Scientist: The target is the ribosomal processing cysteine protease Prp from Lachnobacterium bovis.

Target sequence: MITTKFYKDKKSRLVGFTFDGHAEFADPGEDVVCAAVSTVVYATENAIDKLTKVRYSCGFKDGYVDLRVDTKCLRGRHDVQLLLRMLELSIIDIKNKYGEDYITISYEEV

Starting minibinder: SEKEELERMAEELAEFVKELIRELIKKLLKRRKGDDDDDDDSDYEIVRKFVKKLIEKIEELLREAAKTGSLSEFRKRLKERFS

Folding the sequences together gives this model.
């Protein structure tokens, strides 16, 4: 089971996410889906880091990613919002195409 | 050959994704400079078109990688390319 959660502020702006892939895959279908989600997760963190000046924290550990954007930084906030939106839409598309039973998507206001 | 091919595929996917995102950011920055439009719906449509291209390429290369060898190994190499 691949668990994704997006964090929103009170204005419904995306400010972070967690990705939790399991350490062992049950079947080849879930393995492909997890690889697809991992690709967009890695790409999003890389883009925030290399293409924006927004401060963020990102924890990586075996199968888990936790990324949080510093909401006090106004520089590049729009760009990070679009990158996080890209990630959200990508995960939704992957879930709809391949991973209806493999991916959960949830939201939390912070 | 298996490891060499998986590494090539991981590099190809990572470079494609990096370039696609770079293009997305450039396009959105260009809109901001030449257009005083804060309409998130227009930016949303641009992002959605890029997501379609992204997912198609990811699907293509992941299916090939799965036929070639271990997806676990492929994902490790892919992560390294984004580090």
């Amino acid at each position: 089971m691949i668990t994704t959660k997006f964090y929103k502020d009170k204005k419904s702006r995306l400010v972070g996410f967690t990705f939790d892939g399991h350490a062992e895959f049950a079947d080849p279908g879930e393995d492909v889906v997890c690889a697809a989600v991992s690709t967009v997760v890695y790409a999003t963190e890389n883009a925030i880091d290399k293409l924006t000046k927004v401060r963020y924290s990102c924890g990586f550990k075996d199968g888990y990613v936790d990324l949080r954007v510093d909401t006090k930084c106004l520089r590049g906030r729009h760009d990070v919002q679009l990158l996080l939106r890209m990630l959200e839409l990508s995960i939704i598309d992957i879930k709809n195409k391949y991973g209806e039973d493999y991916i959960t998507i949830s939201y939390e206001e912070v | 050959s298996e490891k060499e091919e998986l590494e090539r595929m991981a590099e190809e996917l990572a470079e494609f994704v990096k370039e696609l995102i770079r293009e997305l950011i450039k396009k959105l920055l260009k809109r901001r400079k030449g257009d005083d439009d804060d309409d998130d719906d227009s930016d949303y449509e641009i992002v959605r078109k890029f997501v379609k291209k992204l997912i198609e390429k990811i699907e293509e290369l992941l299916r090939e990688a799965a036929k070639t060898g271990s997806l676990s190994e492929f994902r490790k190499r892919l992560k390294e390319r984004f580090s």

Colleague: All structures and effects on binding discussed here are computed, not measured.

Scientist: The first round mutates the binder's isoleucine 55 to valine and phenylalanine 82 to methionine. What happens?

Colleague: Predicted affinity decreases sharply. In the parent, Ile55 rests against target Ser90 and Ile94, and Phe82 against target Tyr42, Ala43 and Asn46. Both replacements are smaller, but the variant cannot be placed reliably, so the cause is uncertain.

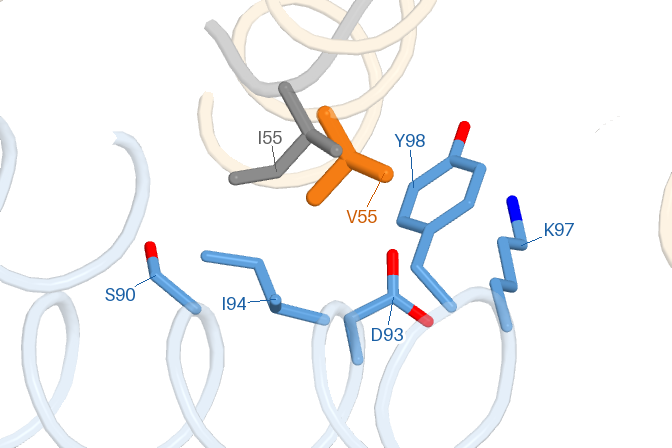
Isoleucine 55 to valine near target Ser90 and Ile94, with the old side chain gray, the new one orange and target residues blue. These views use one predicted model apiece and draw its polar contacts as dashes; the text follows the consensus of the predictions, so the two can differ.

Scientist: What about isoleucine 25 to leucine and leucine 28 to methionine, in the first helix?

Colleague: The modelled interface improves greatly, and this becomes the parent. Ile25 touched only target Leu83, whereas Leu25 also reaches Leu51, Asp79 and Leu82. Met28 keeps the contact with target Leu82, and binder Arg32 gains a salt bridge to target Asp79. Leucine's shape may suit this largely hydrophobic patch, though neither mutation appears alone.

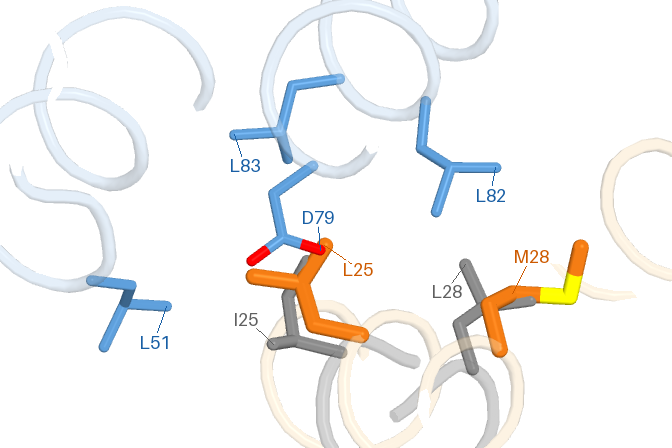
Isoleucine 25 to leucine and leucine 28 to methionine, with target Leu51, Asp79, Leu82 and Leu83.

Scientist: And isoleucine 21 to threonine with arginine 48 to glutamate?

Colleague: There is a large decrease in predicted affinity. The smaller, polar Thr21 keeps target Ala47 and Met86 but loses Ala43. Reversing the charge at binder position 48 removes a salt bridge to target Asp93. Either could hurt.

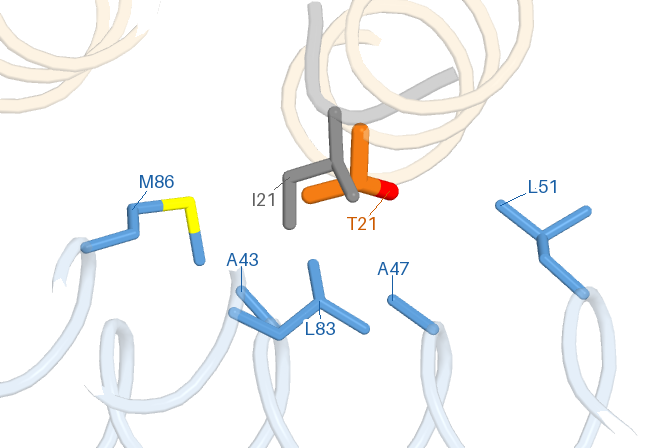
Isoleucine 21 to threonine beside target Ala43, Ala47 and Met86.

Scientist: Next is leucine 13 to alanine with phenylalanine 82 to valine.

Colleague: The modelled interface deteriorates badly, leaving no dependable placement. Binder Leu13 only grazed target Thr39, so I suspect the loss of Phe82's broad ring, although shrinking Leu13 could also loosen the binder's core.

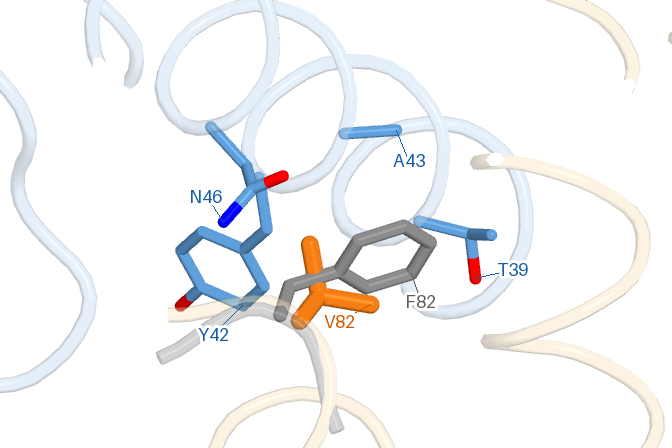
Phenylalanine 82 to valine near target Tyr42, Ala43 and Asn46.

Scientist: How do leucine 25 to glutamate and phenylalanine 82 to glutamine fare?

Colleague: Predicted affinity decreases steeply. The binder adopts a different pose, with Glu25 touching target Val32 and pairing with Lys97, while Gln82 makes no lasting contact. Polar groups probably suit the original hydrophobic sites poorly.

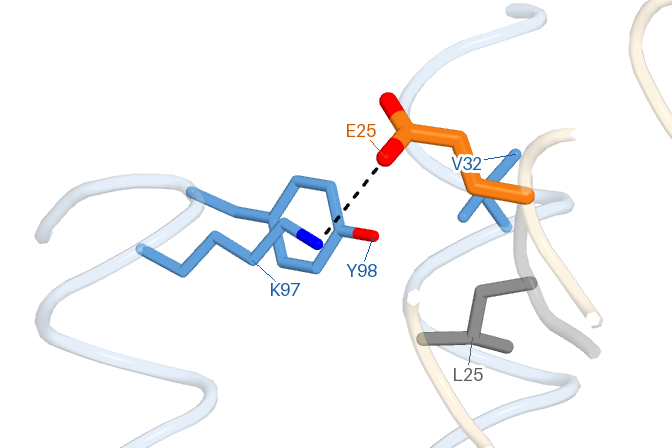
Leucine 25 to glutamate near target Val32 and Lys97, with the old binder laid onto the new pose.

Scientist: Suppose we take arginine 32 to glycine and glutamate 59 to valine.

Colleague: Predicted affinity is essentially unchanged, and the parent stays. Gly32 gives up target His78 and the Asp79 salt bridge. Val59 still leans on target Tyr98 but loses the hydrogen bond to it and a salt bridge to Lys97. These polar links seem dispensable, perhaps because water competes for them.

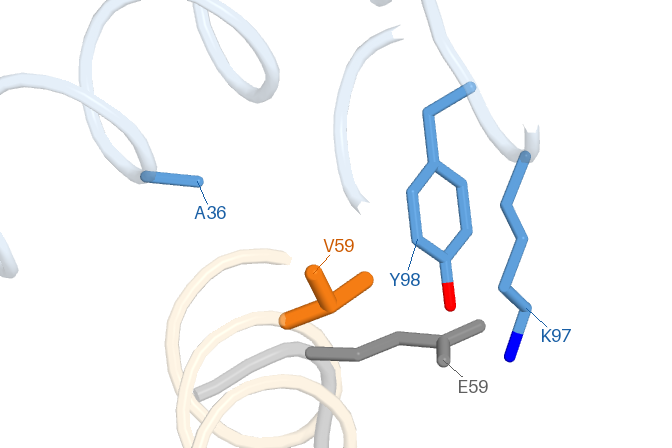
Glutamate 59 to valine beside target Lys97 and Tyr98.

Scientist: What follows from methionine 28 to arginine and leucine 71 to phenylalanine?

Colleague: The modelled interface deteriorates. Arg28 keeps target Leu82 and picks up His78 and Asp79, but binder Arg32 loses those same partners, so the salt bridge merely changes hands. Binder Leu25 loses target Leu82, and Phe71 keeps target Asp31 and Val32 but not Ala35. Poorer packing may explain it.

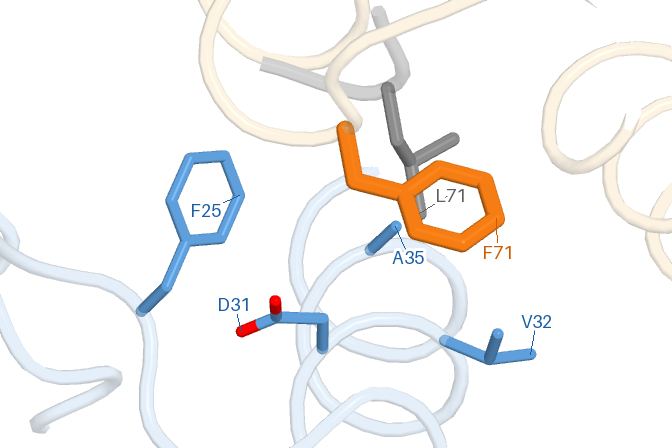
Leucine 71 to phenylalanine with target Asp31, Val32 and Ala35.

Scientist: Then arginine 22 to asparagine with arginine 32 to phenylalanine?

Colleague: Predicted affinity decreases markedly, and the binder's position becomes uncertain. Arg22 lay against target Leu51, and Arg32 engaged target His78 and Asp79. Since glycine was tolerated at 32, losing that salt bridge seems an insufficient explanation; the added ring or the shortening at 22 may matter.

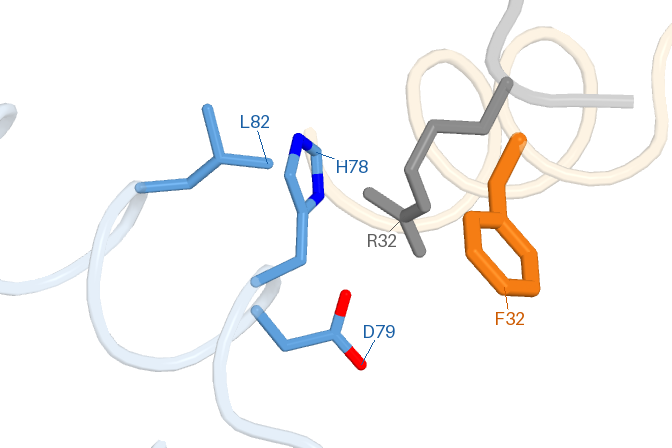
Arginine 32 to phenylalanine near target His78, Asp79 and Leu82.

Scientist: How about leucine 13 to isoleucine and leucine 24 to proline?

Colleague: A severe deterioration of the modelled interface results, with no trustworthy pose. The two leucines only brushed target Thr39 and Met86, respectively. Proline lacks the backbone hydrogen a helix needs, so it may distort the first helix.

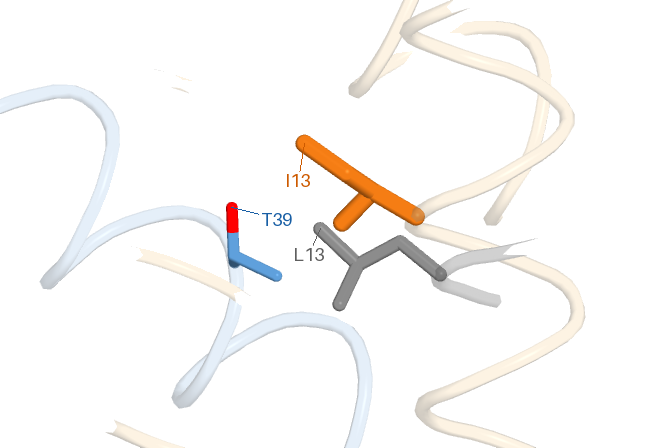
Leucine 13 to isoleucine beside target Thr39.

Scientist: In the second helix, what do isoleucine 58 to threonine and leucine 61 to isoleucine do?

Colleague: Predicted affinity increases, and both mutations carry forward. Thr58 sits against target Ala36 and Thr39 just as isoleucine did, and binder position 61 makes no sustained target contact either way. Binder Val47 regains target Met86, but the contacts don't really explain the gain.

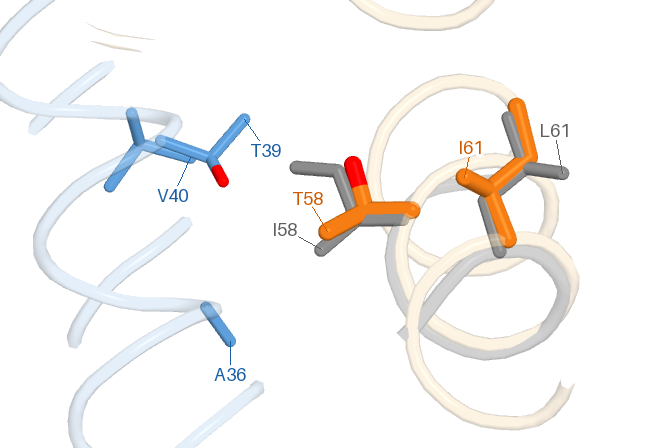
Isoleucine 58 to threonine and leucine 61 to isoleucine, with target Ala36, Thr39 and Val40.

Scientist: Now lysine 18 to serine, arginine 48 to histidine, valine 51 to glycine and phenylalanine 82 to isoleucine.

Colleague: The modelled interface deteriorates greatly. Gly51 all but abandons valine's packing on target Met86, Leu89 and Ser90, and glycine also destabilizes helices. Ile82 loses target Ala43, and Ser18 loses a faint touch on target Asn46. His48 adds a hydrogen bond to target Asp93, apparently too little to compensate.

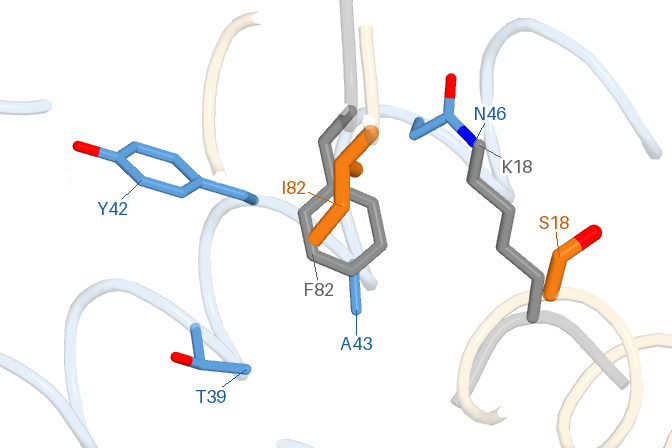
Phenylalanine 82 to isoleucine and lysine 18 to serine, with target Tyr42, Ala43 and Asn46.

Scientist: And leucine 29 to arginine with phenylalanine 82 to methionine?

Colleague: Predicted affinity holds about level, so the parent is retained. Arg29 makes new links to target Asp79 and the backbone of Leu51. Met82 keeps target Tyr42, Ala43 and the backbone hydrogen bond to Asn46, but no longer packs against Asn46. Methionine can serve here, though Arg29 might mask a cost.

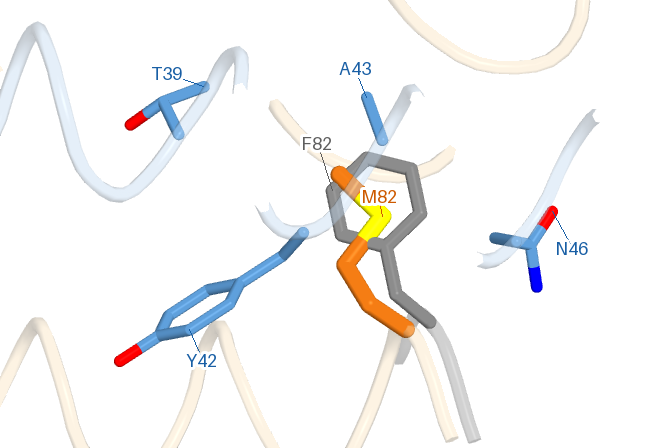
Phenylalanine 82 to methionine beside target Tyr42, Ala43 and Asn46.

Scientist: What of leucine 25 to methionine, leucine 71 to histidine, leucine 78 to valine and lysine 79 to proline?

Colleague: Predicted affinity decreases substantially. Met25 loses target Leu82, His71 loses target Val32, and Val78 loses target Tyr42. Pro79 still touches that tyrosine but may kink the third helix. No single culprit can be isolated.

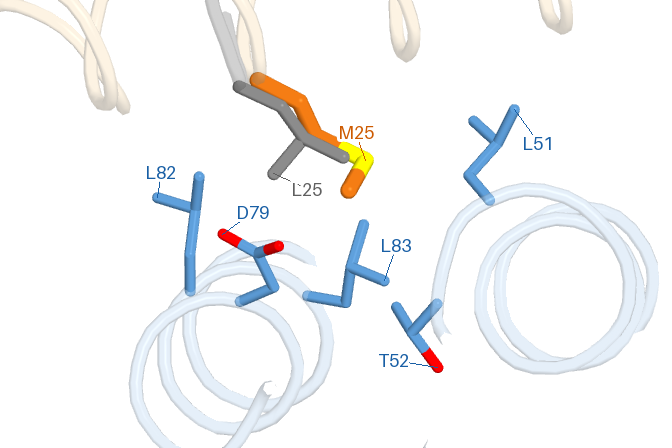
Leucine 25 to methionine with target Leu51, Asp79, Leu82 and Leu83.

Scientist: Consider arginine 32 to tyrosine and phenylalanine 82 to leucine.

Colleague: The modelled interface deteriorates sharply. Tyr32 keeps target His78 without the Asp79 salt bridge, and Leu82 in the binder stops packing on target Asn46. Similar losses were tolerated in separate earlier rounds, so contacts alone don't account for this.

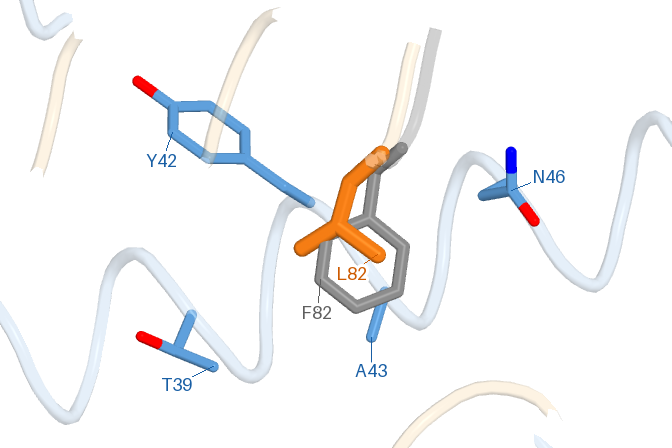
Phenylalanine 82 to leucine near target Tyr42, Ala43 and Asn46.

Scientist: What happens with threonine 58 to serine and leucine 78 to histidine?

Colleague: Predicted affinity decreases heavily, and no convincing arrangement emerges. Thr58 covered target Ala36 and Thr39, while Leu78 covered target Thr39 and Tyr42. Removing a methyl group and introducing a polar ring may undermine the packing around that shared threonine.

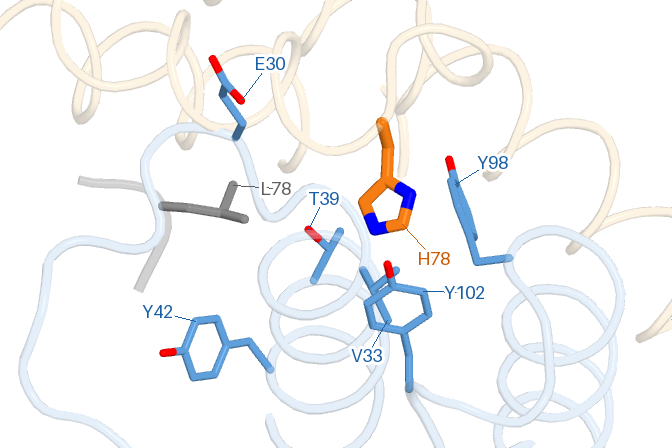
Leucine 78 to histidine near target Thr39 and Tyr42, with the variant laid onto the parent's pose.

Scientist: Take tyrosine 44 to isoleucine, arginine 48 to glutamate, glutamate 59 to alanine and leucine 78 to aspartate.

Colleague: The modelled interface deteriorates drastically, without a credible pose. Tyr44 and Arg48 rested on target Leu89, and Glu59 bonded to target Lys97 and Tyr98. Burying aspartate where Leu78 met target Thr39 and Tyr42 is one plausible cause.

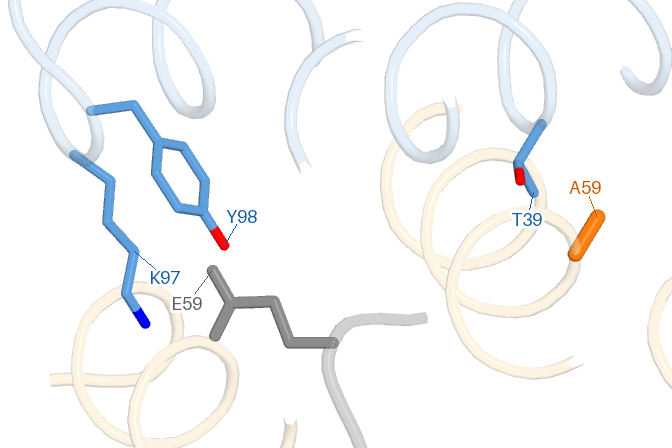
Glutamate 59 to alanine near target Lys97 and Tyr98, with the variant laid onto the parent's pose.

Scientist: And arginine 32 to asparagine with valine 51 to methionine?

Colleague: The decrease in predicted affinity is large. Asn32 loses target Asp79 and scarcely reaches His78. Met51 keeps target Leu89 and Ser90 but trades Met86 for Asp93, while binder Leu25 loses target Asp79 and Leu82. The longer side chain may unsettle neighbouring packing.

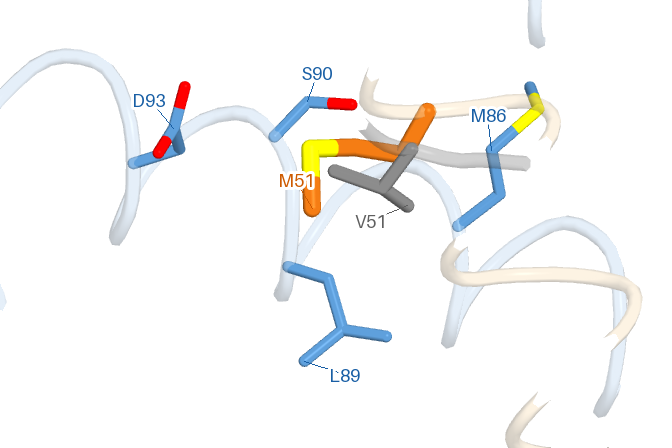
Valine 51 to methionine with target Met86, Leu89, Ser90 and Asp93.

Scientist: What about valine 17 to alanine, tyrosine 44 to glutamate, leucine 62 to valine and lysine 79 to arginine?

Colleague: The modelled interface improves, and these mutations are kept. Glu44 exchanges packing on target Leu89 for a salt bridge to Arg85. Val62 shifts from target Ala35 and Ala36 to Val32 and Ala35. Arg79 adds target Phe60 to its Tyr42 contact, while position 17 remains marginal. Charge pairing and wider packing may share the credit.

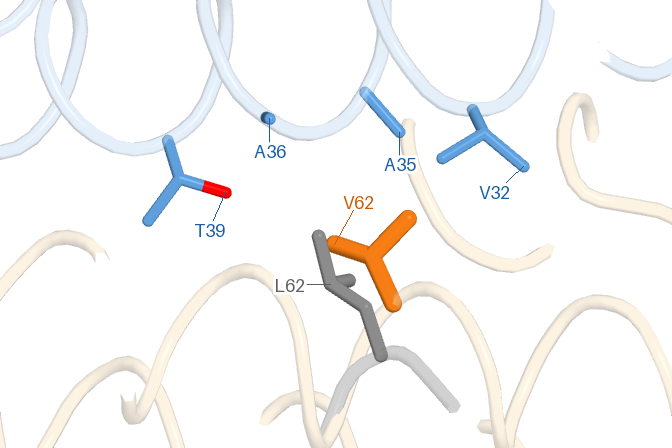
Leucine 62 to valine beside target Val32, Ala35 and Ala36.

Scientist: Which design comes out best overall?

Colleague: That last one, with predicted affinity far above the start: SEKEELERMAEELAEFAKELIRELLKKMLKRRKGDDDDDDDSDEEIVRKFVKKLIEKTEEIVREAAKTGSLSEFRKRLRERFS

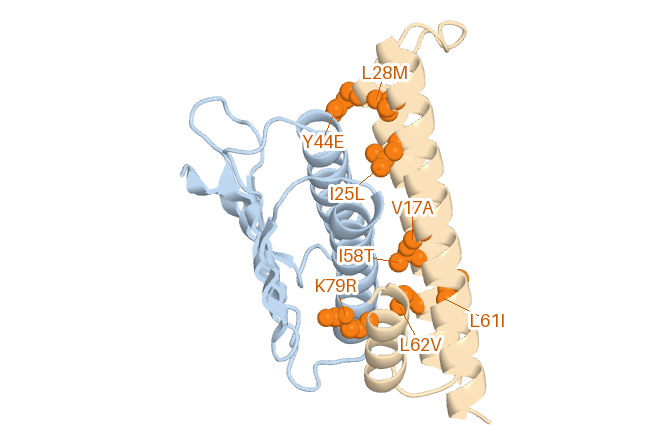
The final complex, with the target pale blue, the binder pale orange and side chains differing from the start as orange spheres.

Scientist: So what does this target want from a binder?

Colleague: The predictions favor well-fitted, mostly hydrophobic side chains against its helices, though every mutation came with others. Binder Ile21, Leu25 and Met28 cover the patch around target Leu51, Leu82, Leu83 and Met86. Binder Val51 and Ile55 suit the stretch from target Met86 to Ile94, while compact Thr58 and Val62 fit between target Val32 and Thr39. Binder Leu78 and Phe82 cover target Thr39, Tyr42 and Ala43, with methionine the only substitute tolerated at 82, and only in one setting.

At the edges, glutamate at binder position 44 complements target Arg85, and arginine at 79 reaches target Phe60, while the salt bridges from binder positions 32 and 59 look optional. The predictions argue against helical prolines, polar or charged replacements at binder positions 21, 25, 78 and 82, aromatic rings at 32, and much smaller or longer side chains at 51.